Engineer: The target is a bacterial B12-binding domain-containing protein, with this sequence: MRTTPPARSAPSSEPVAAIKVVLGKVSMDGHDRGVRVLARLLRDAGMEVVYLGKFLPHEALIEAAIQENAQVVGLSFLSGEHLPHTRRFAAALRSRGLTDVLLLVGGVIPRQDIPHLLEGGAGGVFVTGTPVEQVVGFIRDWVAAKEASG

The starting minibinder is: GKRTFQVNIAPDTDDETGKPIFGAFAYDPDTDDFVSYVFEPDGDELNYRVVSASDSLEEFQEDLAEKLKDRIKEAVENGEFDEDGKLKERIIIN

The two are predicted to dock like this:
């Protein structure tokens, strides 16, 4: 039944291909210091990160995710826009067939909105002040689970 | 008929040109529809582009943009943007 598989499927200290992350701001709030810091910290953790900037149409960020073959797309919000943007962005990902891409939403998010963001299609939500180790761990666990699943 | 939008307007600076711009997000909570704009001053005029929009609001985009232009000009003249540079409004379209 099995040919001899490579032993390389075991948990490993070796990096596999770098995780590719695309970040952007689709909101009309131009304050982007936090997402730039996040981009730097994810790069320090060994990820390949492209931050596309602010005032982006949803399609620009989706096309970049396709072009980069990204595993993760992240949206950053400061308030008031995250729910309708997340619902529409998640629907656009599905319509483009990007069902294997992790959608992350972060920024200044009221805690009562977190369940609504998840219901709306976010795969993870990270509020301001979340230690980067938690974000990195979440991304790595999600990618590992996708590679292992069935 | 009548549509009511919750609107956030914020001044900003275009990273590439250094020139002032205004971002605007108009949200209809009854339908979950929205339009996002960037307004760019050009002399006495404000040009705009639609950044994101619900398809259902395509027919309202120009009327809403014109009302937002008028409101932005008024807010600048009257110094209405707060210290964080934001303005929250309700705008009604018939």
């Amino acid at each position: 039944m099995r040919t001899t598989p490579p032993a390389r499927s075991a948990p490993s200290s070796e990096p596999v291909a770098a995780i590719k992350v695309v970040l952007g701001k689709v909101s009309m709030d131009g304050h982007d210091r936090g997402v730039r810091v996040l981009a730097r910290l994810l790069r320090d953790a060994g990820m390949e990160v492209v931050y596309l900037g602010k005032f982006l149409p949803h399609e620009a960020l989706i096309e970049a995710a396709i072009q980069e073959n990204a595993q993760v797309v992240g949206l950053s919000f400061l308030s008031g826009e995250h729910l309708p943007h997340t619902r529409r962005f998640a629907a656009a990902l599905r319509s483009r067939g990007l069902t294997d891409v992790l959608l992350l939403v972060g920024g200044v998010i009221p805690r009562q909105d977190i369940p609504h963001l998840l219901e709306g299609g976010a795969g993870g939500v990270f509020v301001t002040g979340t230690p980067v180790e938690q974000v990195v761990g979440f991304i790595r666990d999600w990618v590992a689970a996708k590679e292992a699943s069935g | 008929g009548k549509r009511t939008f919750q609107v956030n307007i914020a001044p900003d600076t275009d990273d590439e040109t250094g020139k002032p711009i205004f971002g605007a997000f108009a949200y209809d909570p009854d339908t979950d529809d929205f339009v996002s704009y960037v307004f760019e001053p050009d002399g006495d005029e404000l040009n705009y582009r639609v950044v994101s929009a619900s398809d259902s609001l395509e027919e309202f985009q120009e009327d809403l943009a014109e009302k937002l232009k008028d409101r932005i000009k008024e807010a600048v003249e009257n110094g209405e943007f707060d210290e964080d540079g934001k303005l929250k409004e309700r705008i009604i379209i018939n």

Analyst: Every structure and every effect on binding discussed here is computed, not measured.

Engineer: Would swapping the starting design, our template, for A24K in its second strand improve binding?

Analyst: No, the prediction is a large setback. Binder Ala24 only grazes the target's Met28, and with lysine there is no reliable model of the complex. A long, charged side chain may be hard to accommodate in that spot.

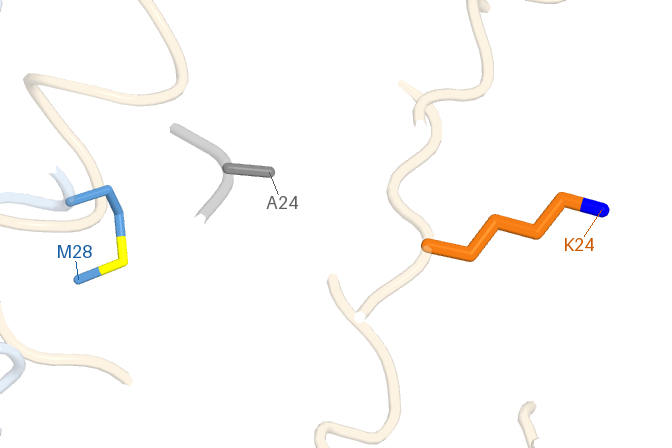
A24K overlaid on the template's pose near target Met28, with the old side chain gray, the new one orange and target residues blue. Each close-up shows one of several predicted models, with close polar atoms joined by dashes; only those that persist from model to model count as bonds in the text.

Engineer: Is A24K+F34W+V51L, spanning the second to fourth strands, better, worse or the same?

Analyst: Much worse, as modelled, with no dependable pose. In the template, Phe34 rests on target Pro84, His85 and Arg88, and Val51 on target Met28, Leu56 and Pro57. Since A24K is disruptive alone, we cannot judge the two larger hydrophobic replacements.

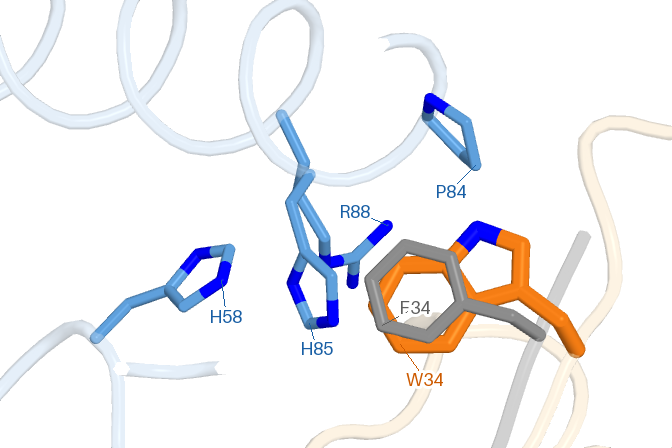
F34W overlaid on the template's pose near target His58, Pro84, His85 and Arg88.

Engineer: Give me a call on I21L+A53Q+D55E: keep, cut or indifferent?

Analyst: Cut; predicted binding worsens. In the second strand, Leu21 covers target Phe55 as isoleucine does. Binder loop residue 53 loses its backbone hydrogen bond to target Arg88, which the helix's new Glu55 only brushes. Binder Ala10 gains packing on target Met28. The lost bond may matter, but no mutation is isolated.

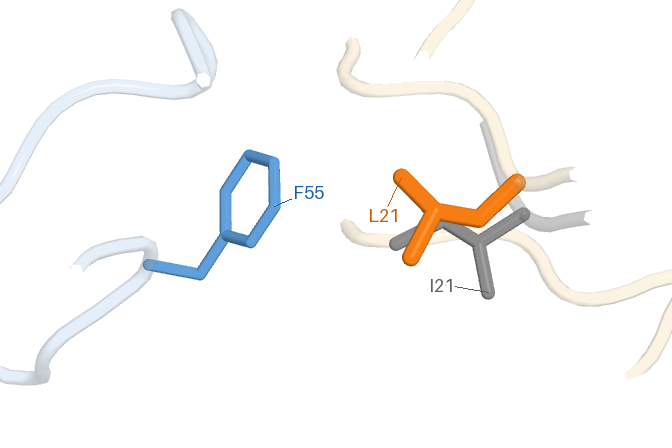
I21L beside target Phe55.

Engineer: Would A24V be preferred over the template?

Analyst: Yes, it is predicted to bind better and becomes the template. Valine grazes target Met28 just as alanine does, so contacts don't explain the gain. Its β-branched side chain favors strands and may steady the binder's sheet.

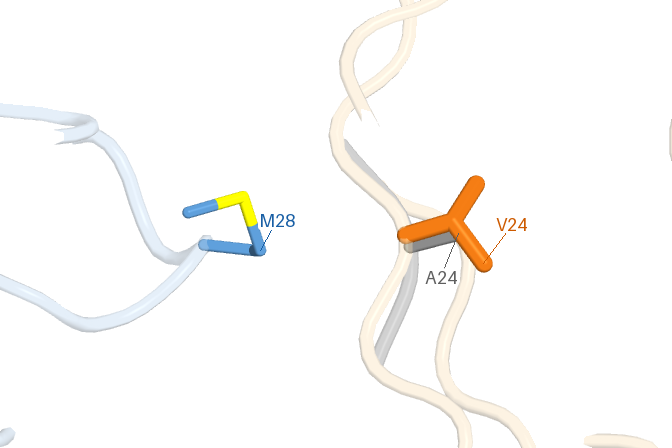
A24V beside target Met28.

Engineer: After V51D in the fourth strand, how well does the binder bind?

Analyst: Probably far less well, since the prediction finds no convincing pose. Binder Val51 sits against the target's nonpolar Met28, Leu56 and Pro57. Aspartate there would likely shed water without finding a partner for its charge.

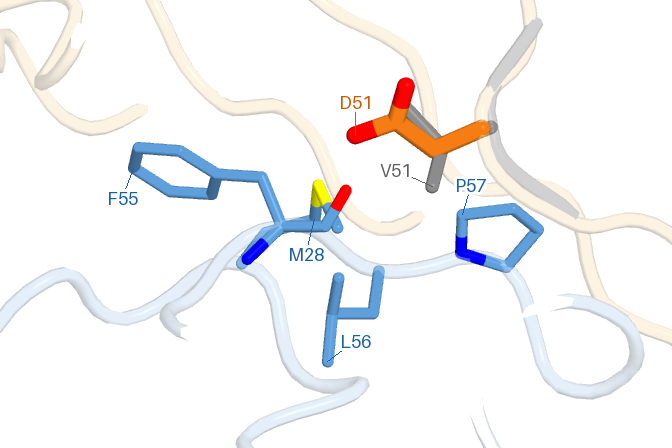
V51D overlaid on the template's pose near target Met28, Phe55, Leu56 and Pro57.

Engineer: Would switching to F25T in the second strand be an improvement?

Analyst: No, a major predicted setback, with no trustworthy placement on the target. The binder's Phe25 ring spans target Met28, Glu81, Pro84 and His85. Threonine suits a strand but is presumably too small and polar to cover that surface.

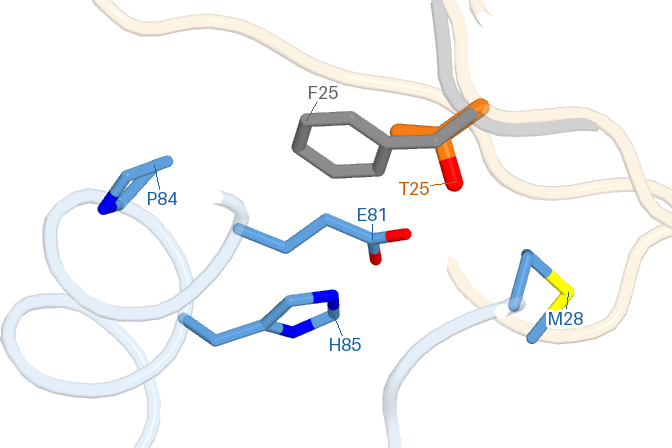
F25T overlaid on the template's pose near target Met28, Glu81, Pro84 and His85.

Engineer: Is the loop mutation A53D better, worse or the same?

Analyst: Better in the prediction, so it joins the template. Binder Ala53 has no steady contact in the A24V design, while Asp53 restores the starting design's backbone hydrogen bond to target Arg88. Aspartate may favor the right loop shape or attract the arginine, though no salt bridge appears.

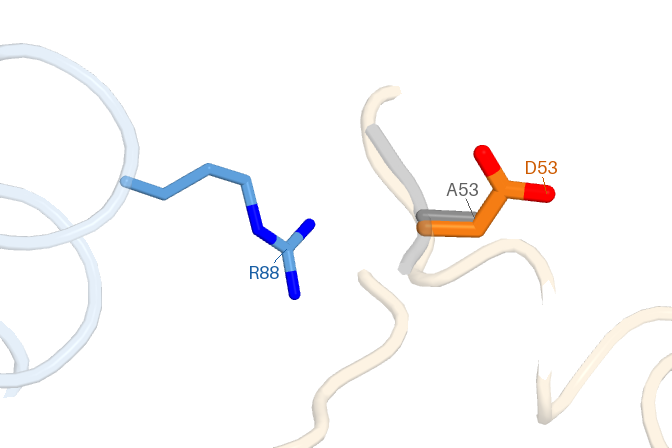
A53D beside target Arg88.

Engineer: Keep, cut or indifferent on A10E in the first strand?

Analyst: Indifferent; computed binding is flat, and the template stays. Binder Ala10 skims target Met28, whereas glutamate lies against target Asp29 and hydrogen-bonds to Ser79. The cost of bringing a carboxylate to an acidic neighborhood may offset that bond.

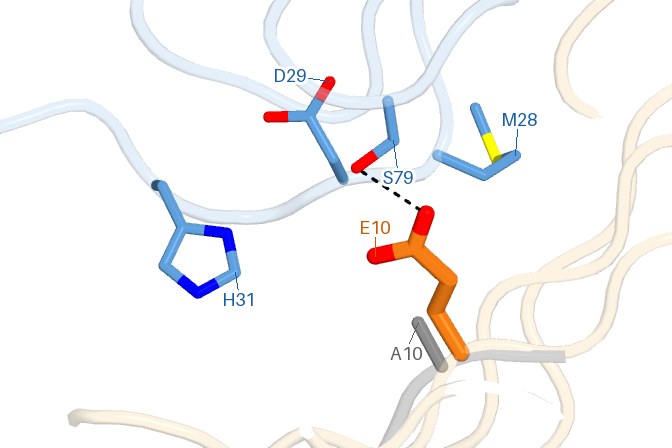
A10E among target Met28, Asp29, His31 and Ser79.

Engineer: Would the third-strand mutant F34I engage the target better?

Analyst: No, the model prefers the template. Isoleucine still touches target Arg88 but gives up phenylalanine's packing on Pro84 and His85. Hydrophobicity alone seems insufficient without the ring's breadth.

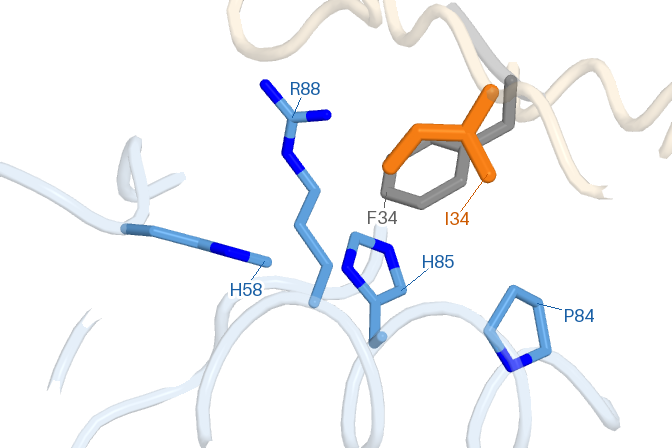
F34I near target His58, Pro84, His85 and Arg88.

Engineer: How well does it bind after D12E+D15L+S52N?

Analyst: About as well as before, by prediction, so we retain the template. Binder position 12 in the first strand and 15 in the following loop both lose salt bridges to target Lys54. Glu12 also nears the like charge of target Asp29, while Leu15 removes a repulsion with target Asp32. Elsewhere, binder Lys86 loses its bond to target Ser79.

In the fourth strand, Asn52 turns serine's light contact into hydrogen bonds with the backbone of target Leu56 and His58, plus packing on Pro57, His58 and His85. Gains and losses may cancel.

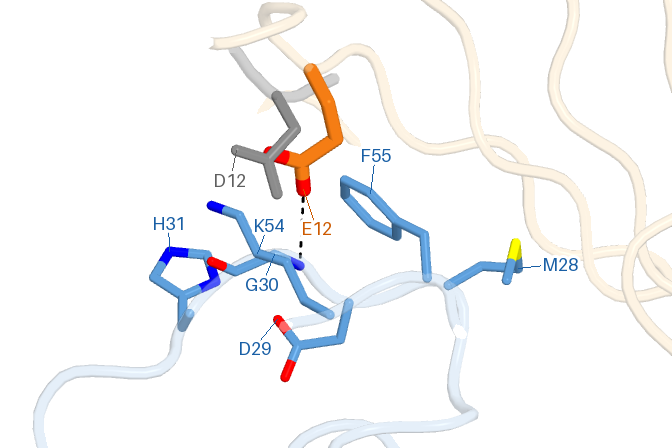
D12E near target Met28, Asp29, Gly30, His31, Lys54 and Phe55.

Engineer: Would swapping the template for A10E+S36D+L46I help?

Analyst: Yes, a predicted improvement, and all three carry forward. Binder Glu10 rests on target Asp29 and hydrogen-bonds to His31 and Ser79. In the third strand, Asp36 keeps serine's packing on target Met28 and adds a hydrogen bond to His85. Both acids sit near target Glu81, a possible cost. Fourth-strand position 46 makes no steady contact either way.

Binder Asn8 and Phe34 gain backbone-mediated hydrogen bonds to target Ser79 and Arg88, respectively, while binder Asp12 and Ser54 lose theirs to target Gly30 and Arg88. A10E alone is neutral, so the gain seems to need at least one companion. Asp36 is plausible, but is not isolated.

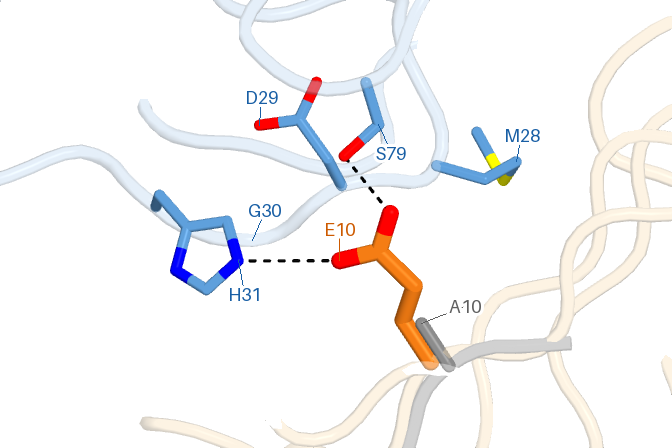
A10E near target Met28, Asp29, Gly30, His31 and Ser79.

Engineer: Is E10A+Y27Q+D84Y better, worse or the same?

Analyst: Far worse in the model, and the binder shifts position. Ala10 gives up the bonds to target His31 and Ser79, second-strand Gln27 loses tyrosine's packing on target Pro84, and loop Tyr84 loses aspartate's faint contact with target His31. Binder Asn8 also loses its bond to target Ser79, and binder Asp33 a salt bridge with target Arg88. The blame cannot be divided.

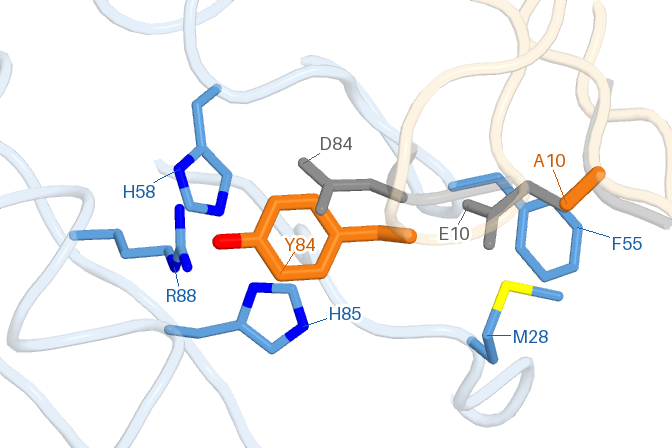
E10A and D84Y, with the old binder overlaid on the new pose near target Met28, Phe55, His58, His85 and Arg88.

Engineer: What is your call on D15E+G23A+I72V?

Analyst: Cut; expected binding falls sharply. Binder Glu15 preserves both the salt bridge to target Lys54 and the repulsion with target Asp32, and helix position 72 stays out of contact. Second-strand Ala23 presses on target Met28 and Phe55, which glycine hardly touches. Meanwhile, binder Asn8 and Glu10 lose their bonds to target Ser79, and Glu10 its packing on Asp29. The added methyl might wedge the surfaces apart, though it is not tested alone.

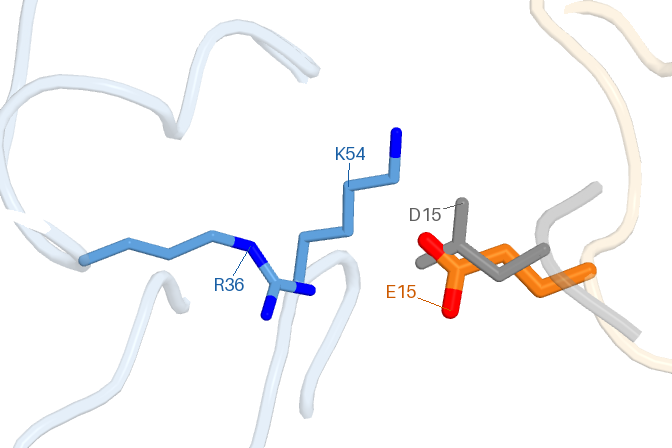
D15E near target Arg36 and Lys54.

Engineer: Would I21V+V24Y+R49S be preferred over the template?

Analyst: No, the template is strongly favored, and the mutant has no credible predicted pose. Binder Ile21 packs against target Phe55, which fourth-strand Arg49 just reaches, and both get shorter. Tyrosine also adds bulk at binder position 24, near target Met28. Crowding there would fit the lysine result, but any of the three could contribute.

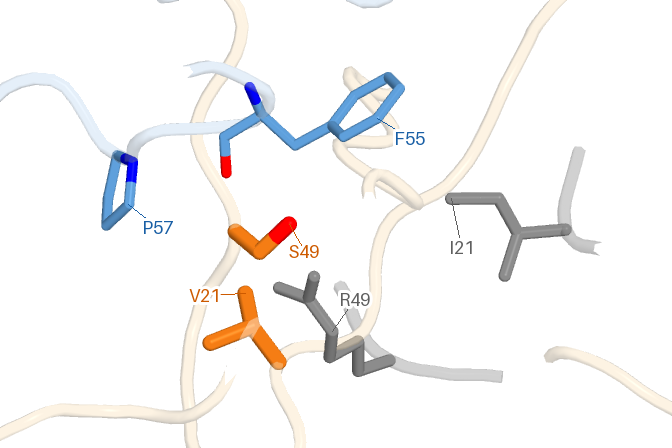
I21V and R49S overlaid on the template's pose near target Phe55 and Pro57.

Engineer: And after D36L?

Analyst: It probably binds much less well; the modelled complex becomes unreliable. Leucine might seem suited to target Met28, but it is bulkier and cannot make binder Asp36's hydrogen bond to target His85. Serine and aspartate both allow a pose, suggesting a site for small polar side chains.

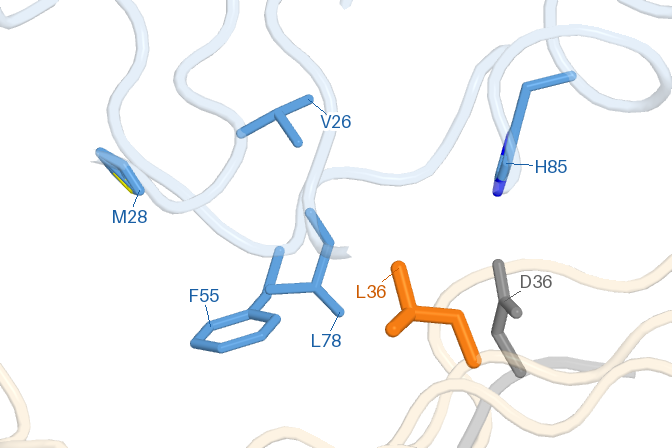
D36L overlaid on the template's pose near target Val26, Met28, Phe55, Leu78 and His85.

Engineer: Would P41E in the third strand improve on the template?

Analyst: No, it is predicted to be a lateral change, and proline stays. Neither side chain makes steady contact with the target, which probably explains the tolerance.

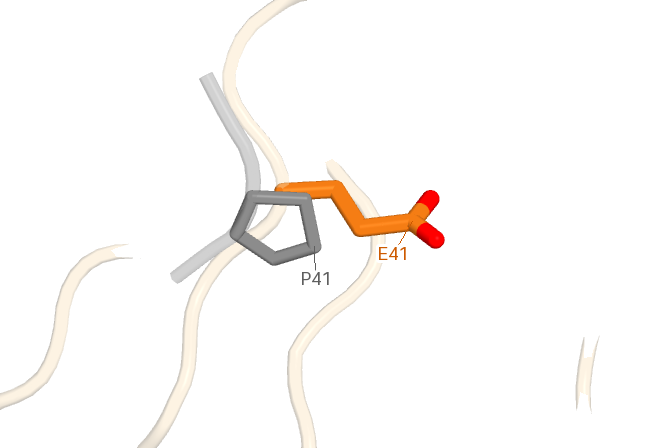
P41E, with no target residue close enough to draw.

Engineer: Is F25Y+V51W+D84Q better, worse or the same?

Analyst: Much worse by prediction, with no secure pose. Binder Phe25, packed among four target residues, gains a hydroxyl, and a large indole replaces Val51 against target Met28 and Pro57. Either could crowd the interface. Binder Asp84 only skims target His31, making it a weaker suspect, though the effects cannot be separated.

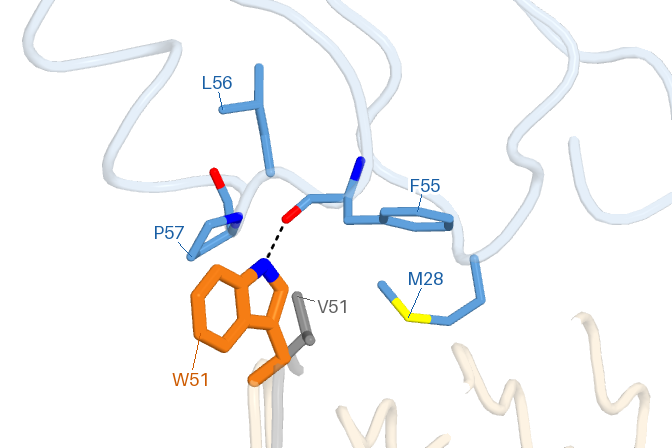
V51W overlaid on the template's pose near target Met28, Phe55, Leu56 and Pro57.

Engineer: Keep, cut or indifferent on F34Y?

Analyst: Cut; modelled binding weakens. Tyrosine retains the packing on target Pro84, His85 and Arg88 but loses the backbone hydrogen bond to Arg88. Binder Ser54 gains a bond to that arginine and binder Asp15 escapes its repulsion with target Asp32, yet binder Phe25 slips off target Met28. The hydroxyl may nudge the sheet out of its best fit.

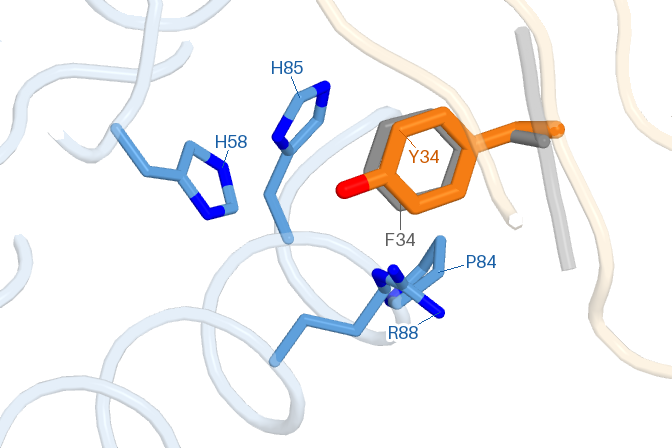
F34Y near target His58, Pro84, His85 and Arg88.

Engineer: Which design comes out best overall?

Analyst: The one carrying A10E+A24V+S36D+L46I+A53D, which has a confidently modelled interface and is predicted to bind far better than the start. Its sequence is: GKRTFQVNIEPDTDDETGKPIFGVFAYDPDTDDFVDYVFEPDGDEINYRVVSDSDSLEEFQEDLAEKLKDRIKEAVENGEFDEDGKLKERIIIN

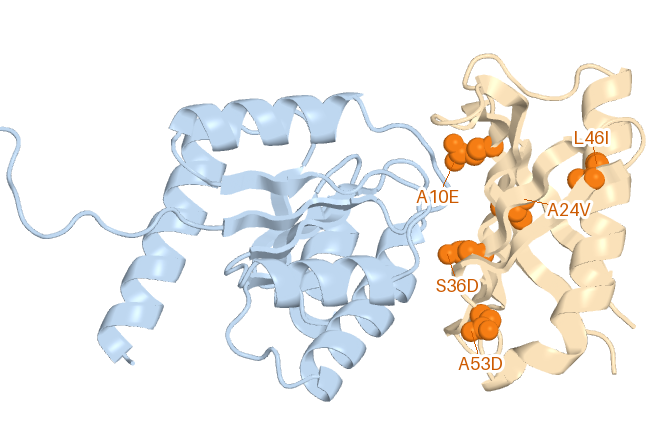
The whole final complex, with the target pale blue, the binder pale orange and side chains that differ from the start as orange spheres.

Engineer: What does this target want from a binder?

Analyst: The predictions favor a sheet with closely fitted nonpolar side chains. Binder Phe25 and Phe34 cover target Pro84 and His85, with Tyr27 also on Pro84. Binder Val51 meets target Met28 and Pro57, while binder Ile21 and Val38 rest on target Phe55. Valine is preferred at binder position 24, and glycine is the cautious choice at 23.

Around that core, they favor polar partners. Binder Asp36 bonds to target His85, and binder Asn8, Glu10 and Lys86 to target Ser79, although Glu10 brings no gain alone. Binder acids face the target's basic residues: Asp12 and Asp15 pair with Lys54, Asp32 with Arg87, and Asp33 with Arg88. That last arginine also bonds to the binder's backbone at Phe34 and Asp53.

On the binder, the predictions argue against lysine at 24, shrinking the ring at 25, isoleucine or tyrosine at 34, leucine at 36 and negative charge at 51. Large aromatics at 24 and 51 are also suspect, though they appear only alongside other mutations.